The binder covers a patch of a Chloroflexota cupin where several strands meet the loops around them. Hydrophobic side chains lie in the middle of this surface, with charged groups and exposed backbone along its edges.

Target sequence: MEAYNFLQNVFSSEQELPSDSILSRTLMQNDDMRVILFQFAPGQELSEHTASKPAILHFLSGTARVTLGEDAKSANPNTFIYMQPHLPHSILAETQVAMLLIMLEKGK

Starting binder, a 90-residue minibinder: GGLEEDEEVRRKMKEYLEIVRILIEEGDNEKLAEKVVYKLVRNYIRGMSPEKKKKFREEFKKALPEILKRIKEKEKEKKKKELEEEEKKR

The predicted pose of the binder on its target:
């Protein structure tokens, strides 16, 4: 058992994704949170949905169009988004995108 | 079709099933989570032959209820254990 998680590199920006893919990989999960890496090929979309827990989207590379409630925003590398539970949202990758999804377990 | 096509299709199936599992586990609306992934499936299979479309859809439809059932069973077992532990506090 370790007191921490240490991930030197969560993804490689030089690796080419298969076309039409949305890859997901859980990087860590414990009682407090779940961290998932999503990688989108250009043009791929997770259409509007909601989460039961507070969530963070943090964009590591690429650009995307994001909807948050009724608002549309552009997301770029280093864009950070905090979402309260039940907020409708969508992500449309304009380029190849790498994004972290961090789900917080305390936000029921 | 050869083995490469079957392997690629199998990988895509696993990709979409993992996405739906994440969205259902973390979501508050199973129907919306399913709609997100059905849209991905529809777009992916659009260029396939009618026989391949049917096979992919049938396999996805068969796998999805199994995932939903497992998620609900895990939640039920966790809640039962928590209640038993609370009742045993003395």
């Amino acid at each position: 058992m370790e007191a921490y998680n240490f991930l030197q590199n969560v993804f490689s920006s030089e690796q080419e994704l298969p076309s039409d893919s949305i890859l997901s990989r859980t990087l860590m999960q414990n009682d407090d949170m779940r961290v998932i890496l999503f990688q989108f090929a250009p043009g791929q979309e997770l259409s509007e949905h909601t989460a039961s827990k507070p969530a963070i989207l943090h964009f590591l590379s690429g650009t995307a169009r994001v909807t948050l409630g009724e608002d549309a925003k552009s997301a770029n590398p280093n864009t950070f988004i905090y979402m309260q539970p039940h907020l409708p949202h969508s992500i449309l990758a304009e380029t190849q995108v790498a994004m972290l999804l961090i789900m917080l377990e305390k936000g029921k | 079709g050869g083995l490469e096509e079957d392997e690629e299709v199998r990988r895509k199936m696993k990709e979409y099933l993992e996405i739906v599992r994440i969205l259902i586990e973390e979501g508050d609306n199973e129907k919306l989570a399913e709609k997100v992934v059905y849209k991905l499936v529809r777009n992916y299979i659009r260029g396939m032959s009618p026989e391949k479309k049917k096979k992919f859809r049938e396999e996805f439809k068969k796998a999805l209820p199994e995932i939903l059932k497992r998620i609900k069973e895990k939640e039920k077992e966790k809640k039962k254990k928590e209640l038993e532990e609370e009742e045993k506090k003395r």

The binder's first helix lies across target Ile22, Ile36 and Phe38, while its second meets target Glu45, Leu46 and His49. Each step alters the template, the best design so far. All structures and outcomes here come from computational assessment of the interface, not from measurement.

## Step 1: Position 28

For this binder, Asp28Thr is predicted to help binding. In the loop after the first helix, the aspartate hydrogen-bonds to target Thr50 and His86 and packs against Ser52 and His86. Threonine instead bonds to the Thr50 backbone.

The neighbours also rearrange. Binder Glu26 gives up salt bridges to target Arg34 and Lys53 and a bond to Ser52, and now rests on Ala51. Binder Glu18 pairs with Arg34, and the backbone of binder Glu25 bonds to Lys53. The gain may reflect this wider resettling. Thr28 enters the template.

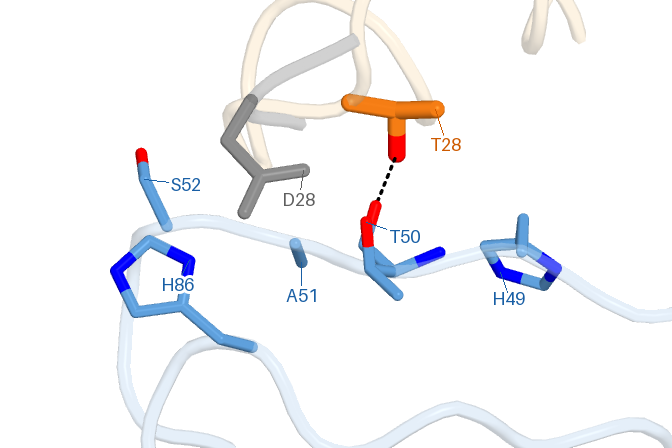
Asp28Thr near target Thr50, Ser52 and His86, with the old side chain gray, the new one orange and target residues blue. The close-ups each come from a single predicted structure, whose polar contacts are dashed; the text goes by what most predictions agree on, which may be fewer bonds.

## Step 2: Position 39

Carrying Lys39Val, the binder is expected to interact far more weakly than the template. This second-helix lysine forms a salt bridge with target Glu45, whereas the variant cannot be placed reliably on the target. Valine lacks both charge and reach, and its branching suits helices less well; any of these could contribute. Lys39 stays.

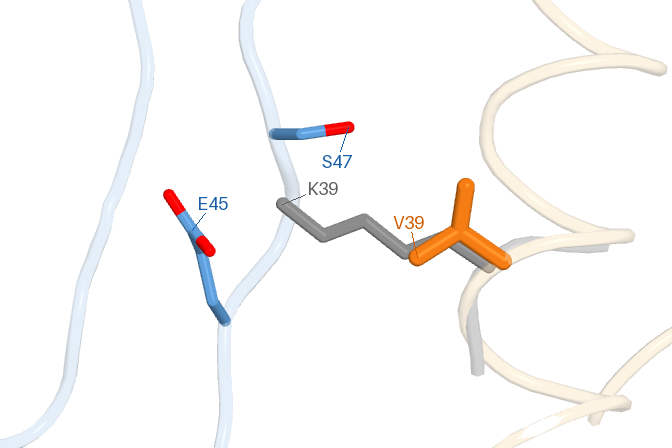
Lys39Val laid onto the earlier design's pose, near target Glu45 and Ser47.

## Step 3: Position 18

With Glu18Asn introduced, the predicted affinity holds about steady. The first-helix glutamate's salt bridge with target Arg34 disappears, and asparagine only grazes target Ser24. Binder Glu25 now packs against Arg34, which may compensate. The template keeps Glu18.

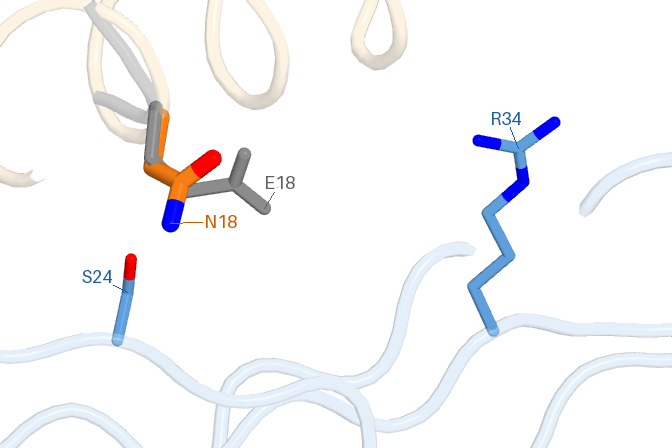
Glu18Asn near target Ser24 and Arg34.

## Step 4: Position 15

If Glu15Trp is tested, the prediction puts it far behind the template. This first-helix glutamate lies against target Ser21 and Ile22 and hydrogen-bonds to the latter's backbone. With tryptophan, no dependable binding arrangement emerges. A bulky ring probably cannot reproduce that close polar fit, and it is set aside.

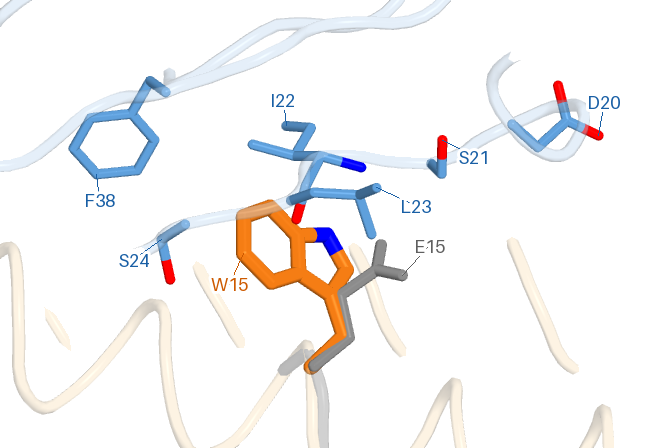
Glu15Trp laid onto the earlier design's pose, near target Ser21, Ile22 and Leu23.

## Step 5: Positions 19, 22 and 23

The binder with Ile19Val + Ile22Phe + Leu23Trp is a far weaker predicted hit than the template. In the first helix, binder Ile19 rests on target Ile22, binder Ile22 on target Ile36 and Phe38, and binder Leu23 on target His49. The variant's placement becomes uncertain. The aromatic rings may overfill this hydrophobic face, though no single replacement can be blamed. None is kept.

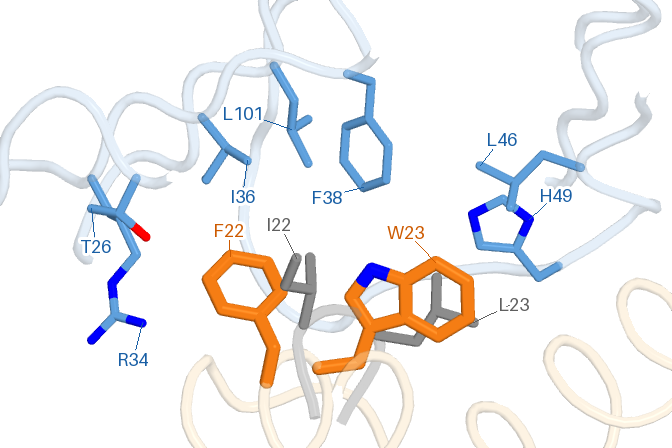
Ile22Phe + Leu23Trp near target Ile36, Phe38 and His49.

## Step 6: Position 26

In mutant Glu26Ala, modelled target binding is enhanced. At the end of the first helix, the glutamate packs on target Ala51 and Met103 while its backbone bonds to those of Ser52 and Lys53. Alanine retains the backbone bonds and the Met103 contact. The glutamate's salt bridges were already gone, so the benefit plausibly comes from removing an unpaired charge beside hydrophobic groups. Ala26 joins the template.

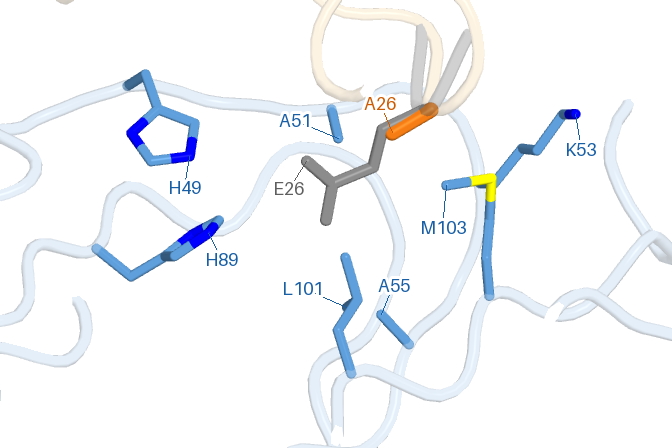
Glu26Ala near target Ala51, Lys53 and Met103.

## Step 7: Position 49

For this binder, Ser49Ala is computed to be binding-neutral. Neither side chain at this loop position makes lasting contact with the target, so losing the hydroxyl presumably costs the interface little. Ser49 remains.

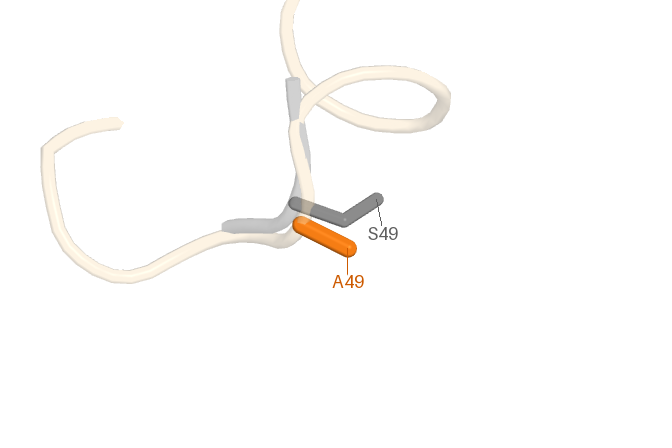
Ser49Ala, with no target residue close enough to be drawn.

## Step 8: Position 22

Carrying Ile22Met, the binder forms a far weaker predicted interaction than the template. The isoleucine packs against both Ile36 and Phe38 on the target's strands, but methionine loses Phe38. Both side chains are hydrophobic, which suggests that shape matters: compact, branched isoleucine seems to fill this spot better than a flexible, unbranched chain. The template retains its isoleucine.

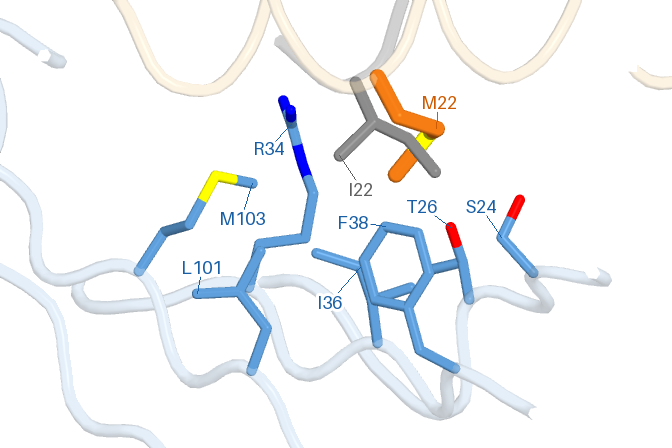
Ile22Met near target Ile36 and Phe38.

## Step 9: Position 32

With Leu32Met introduced, the computed affinity is essentially unchanged. Leucine, in the second helix, lies against target His49; methionine does the same and also reaches Thr50. This site appears less particular about shape, and the added contact brings no clear gain. Leu32 stays.

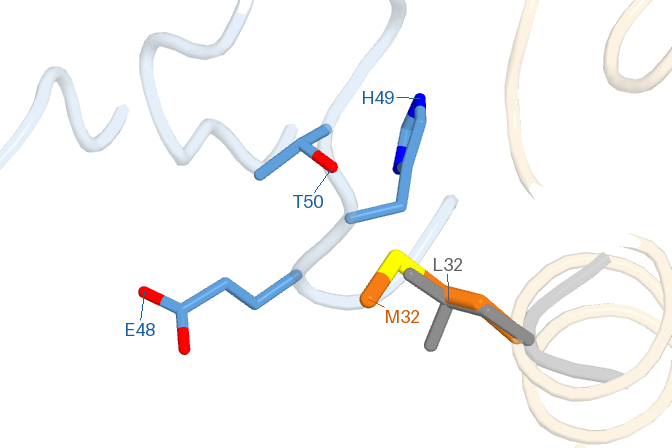
Leu32Met near target His49 and Thr50.

## Step 10: Position 78

If Lys78Ala is tested, it should come out level with the template, by prediction. This third-helix lysine only brushes target Asp31, and alanine has no persistent partner. So marginal a contact probably contributes little. The template is unchanged.

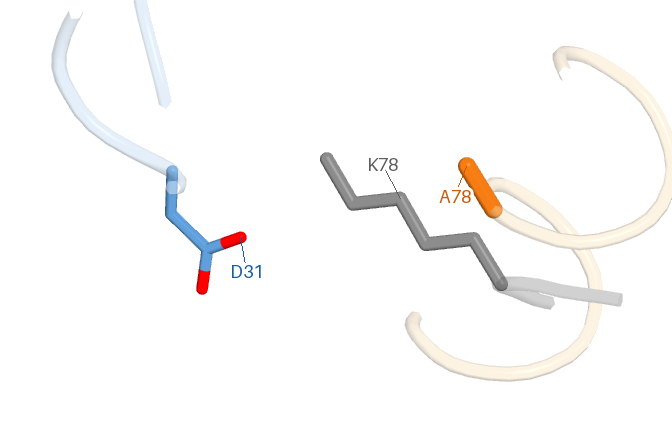
Lys78Ala near target Asp31.

## Step 11: Position 15

The binder with Glu15Gln is a weaker modelled hit than the template. Glutamine preserves the hydrogen bond to the backbone of target Ile22 and the packing on target Ile22 and Leu23, but lets go of Ser21. Binder Tyr16 takes over from Lys12 in bonding to the target's Asp20 backbone, and binder Val36 leaves target His49.

The two side chains are nearly the same size, so the charge may matter: a carboxylate is a stronger hydrogen-bond acceptor than an amide. Glu15 is retained.

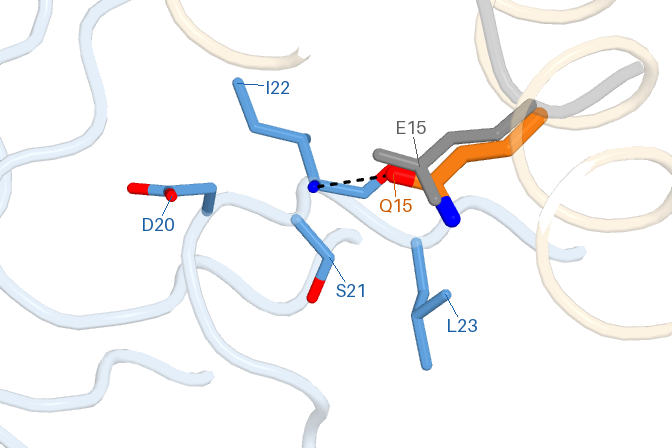
Glu15Gln near target Ser21, Ile22 and Leu23.

## Step 12: Positions 32, 41 and 75

In mutant Leu32Gln + Val41Ala + Glu75Leu, predicted target binding is preserved. Like leucine, Gln32 packs on target His49, and it adds hydrogen bonds to Thr50. Binder Ile19 also reaches target Leu46. Positions 41 and 75, in the second and third helices, make no stable target contact before or after. The new bonds may merely replace those glutamine would make with water. The set is not adopted.

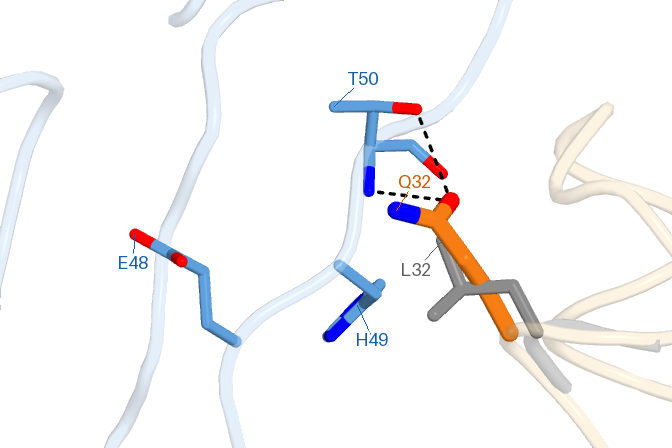
Leu32Gln near target His49 and Thr50.

## Step 13: Position 18

For this binder, Glu18Tyr is predicted to hinder binding. In the current template the glutamate only skims target Ser24, whereas tyrosine packs against it and hydrogen-bonds to target Thr26 and Arg34. These richer contacts do not explain the decline. Since asparagine is tolerated, the ring's bulk is a possible cause. Glu18 stays.

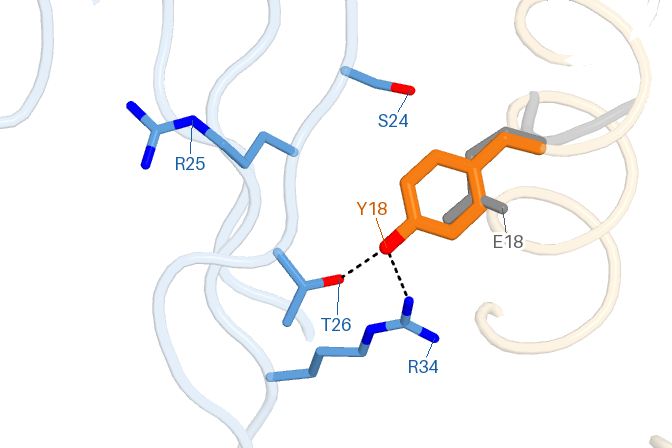
Glu18Tyr near target Ser24, Thr26 and Arg34.

## Step 14: Positions 12, 19 and 43

Carrying Lys12Arg + Ile19Val + Asn43Lys, the binder is expected to interact more strongly than the template. In the first helix, Arg12 trades lysine's bond to the target's Asp20 backbone for packing on Pro18 and Ser21, and Val19 keeps the contact with target Ile22. In the second helix, Lys43 hydrogen-bonds to target Gln44 and the Gly43 backbone, where asparagine had no regular partner.

Binder Glu15 and Tyr16 gain bonds to target Ser21 and Asp20, respectively. Binder Lys39 exchanges its salt bridge with target Glu45 for packing on Ser47, so that bridge alone seems insufficient to explain step 2. Longer side chains may engage more of the site's rim, but credit belongs to the set. All three replacements enter the template.

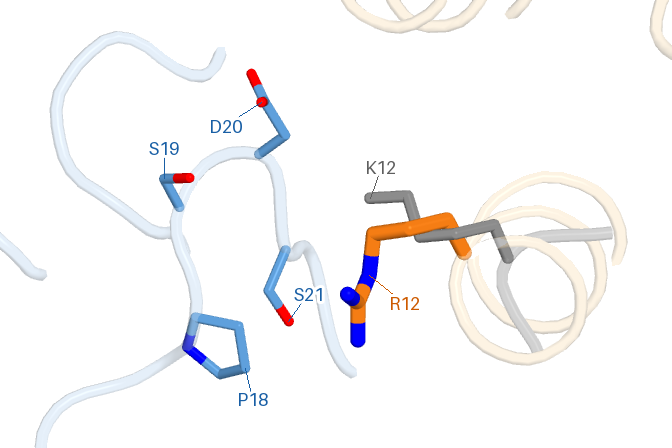
Lys12Arg near target Pro18, Asp20 and Ser21.

## Step 15: Position 54

With Lys54Arg introduced, the modelled affinity stays about the same. This third-helix replacement conserves the positive charge, and neither residue consistently touches the target. Lys54 remains.

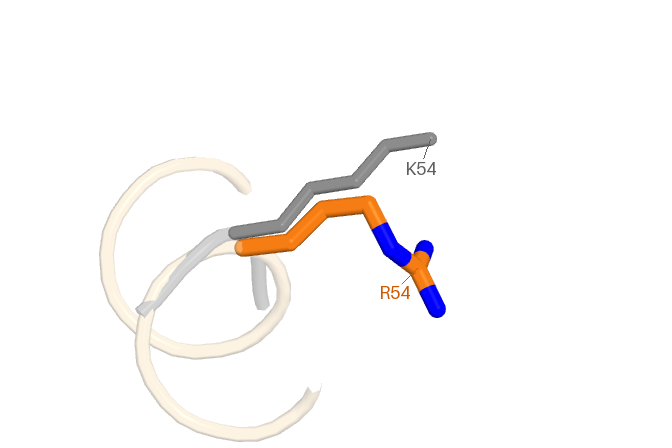
Lys54Arg, with no target residue near enough to show.

## Step 16: Position 18

If Glu18Asn is tested on this newer template, it is predicted to come out level. The glutamate here pairs with target Arg34, while asparagine hydrogen-bonds to Ser24 and its backbone. Binder Glu25 again moves against Arg34. One polar arrangement apparently substitutes for another, and the template keeps Glu18.

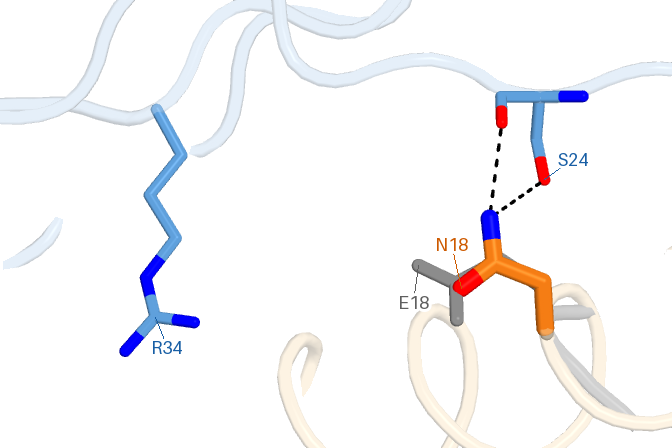
Glu18Asn beside target Ser24 and Arg34.

## Step 17: Position 89

The binder with Lys89Asn is computed to be a comparable hit to the template. Near the end of the third helix, neither residue engages the target steadily, which likely explains the indifference to charge. The replacement is not kept.

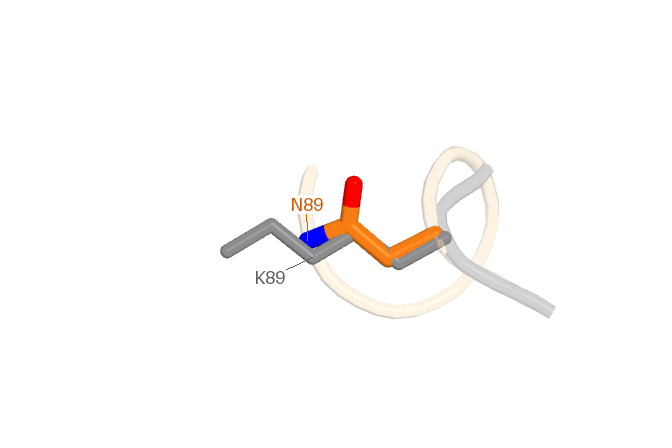
Lys89Asn, with no target residue within drawing range.

## Step 18: Position 32

In mutant Leu32Gln, modelled target binding is maintained. Glutamine again keeps leucine's packing on target His49 and bonds to Thr50. Binder Ile22 reaches target Met103, and binder Lys39 returns from target Ser47 to Glu45. Tried alone, the replacement supports the idea that extra hydrogen bonds here offer no net advantage. Leu32 stays.

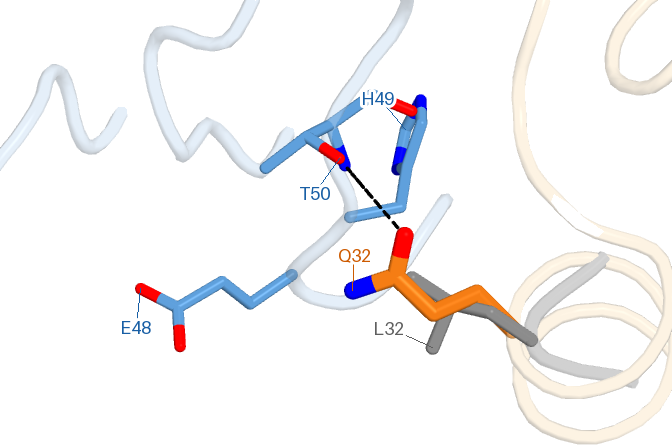
Leu32Gln beside target His49 and Thr50.

## Step 19: Positions 32, 41 and 84

For this binder, Leu32Gln + Val41Ala + Glu84Lys is predicted to be binding-neutral. The contact changes of step 18 recur, and binder Glu25 also packs on target Met103. Positions 41 and 84 have no sustained target contact in either form, so even the charge reversal in the third helix appears to matter little. None is adopted.

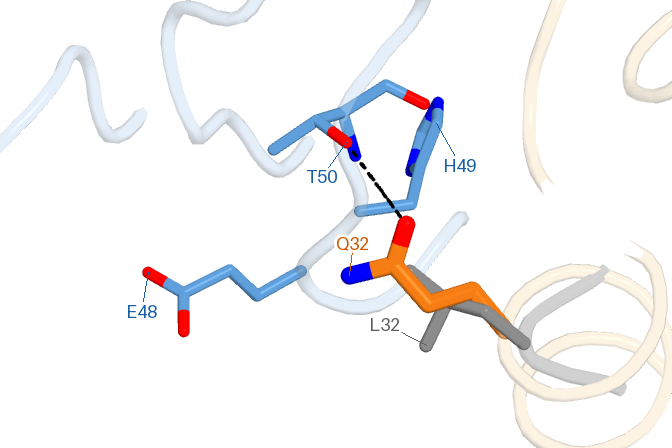
Leu32Gln near target Glu48, His49 and Thr50.

## The resulting design

The best design is the template from step 14, carrying Lys12Arg + Ile19Val + Glu26Ala + Asp28Thr + Asn43Lys. Its interface is modelled with confidence, and it is predicted to bind far better than the starting design.

Final sequence: GGLEEDEEVRRRMKEYLEVVRILIEAGTNEKLAEKVVYKLVRKYIRGMSPEKKKKFREEFKKALPEILKRIKEKEKEKKKKELEEEEKKR

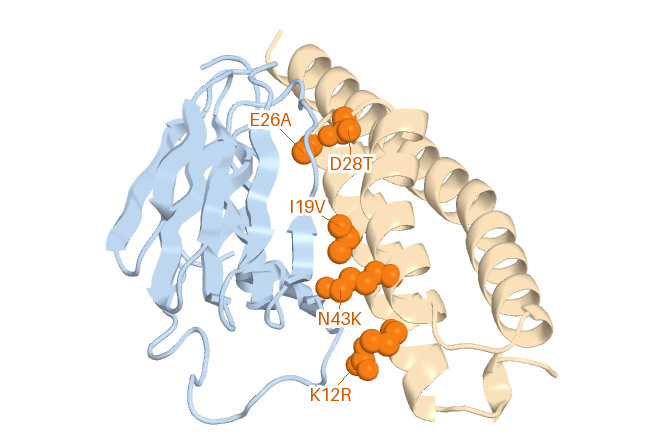
The final complex, with the target pale blue, the binder pale orange and side chains that differ from the start as orange spheres.

## What this target wants

The predictions favor a closely fitted aliphatic core: binder Ile22 against target Ile36 and Phe38, binder Val19 and Leu40 on target Ile22, and binder Leu23 and Val36 on target His49. Beside this core, they favor glutamate at binder position 15, bonding to target Ser21 and the Ile22 backbone.

Along the target loop from Thr50 to Lys53, alanine at binder position 26 and threonine at 28 fare better than acidic residues, with the target's backbone supplying the hydrogen-bond partners. At the rim, the predictions favor long, basic side chains: binder Lys39, along with Arg12 and Lys43, whose support comes only as a set with Val19. Binder position 18 accepts glutamate or asparagine, and position 32 accepts leucine, methionine or glutamine.

They argue against methionine at binder position 22, tryptophan or glutamine at 15, tyrosine at 18, valine at 39, and the combination containing aromatic rings at 22 and 23. Replacements away from the interface offer little, and added contacts alone do not ensure stronger predicted binding.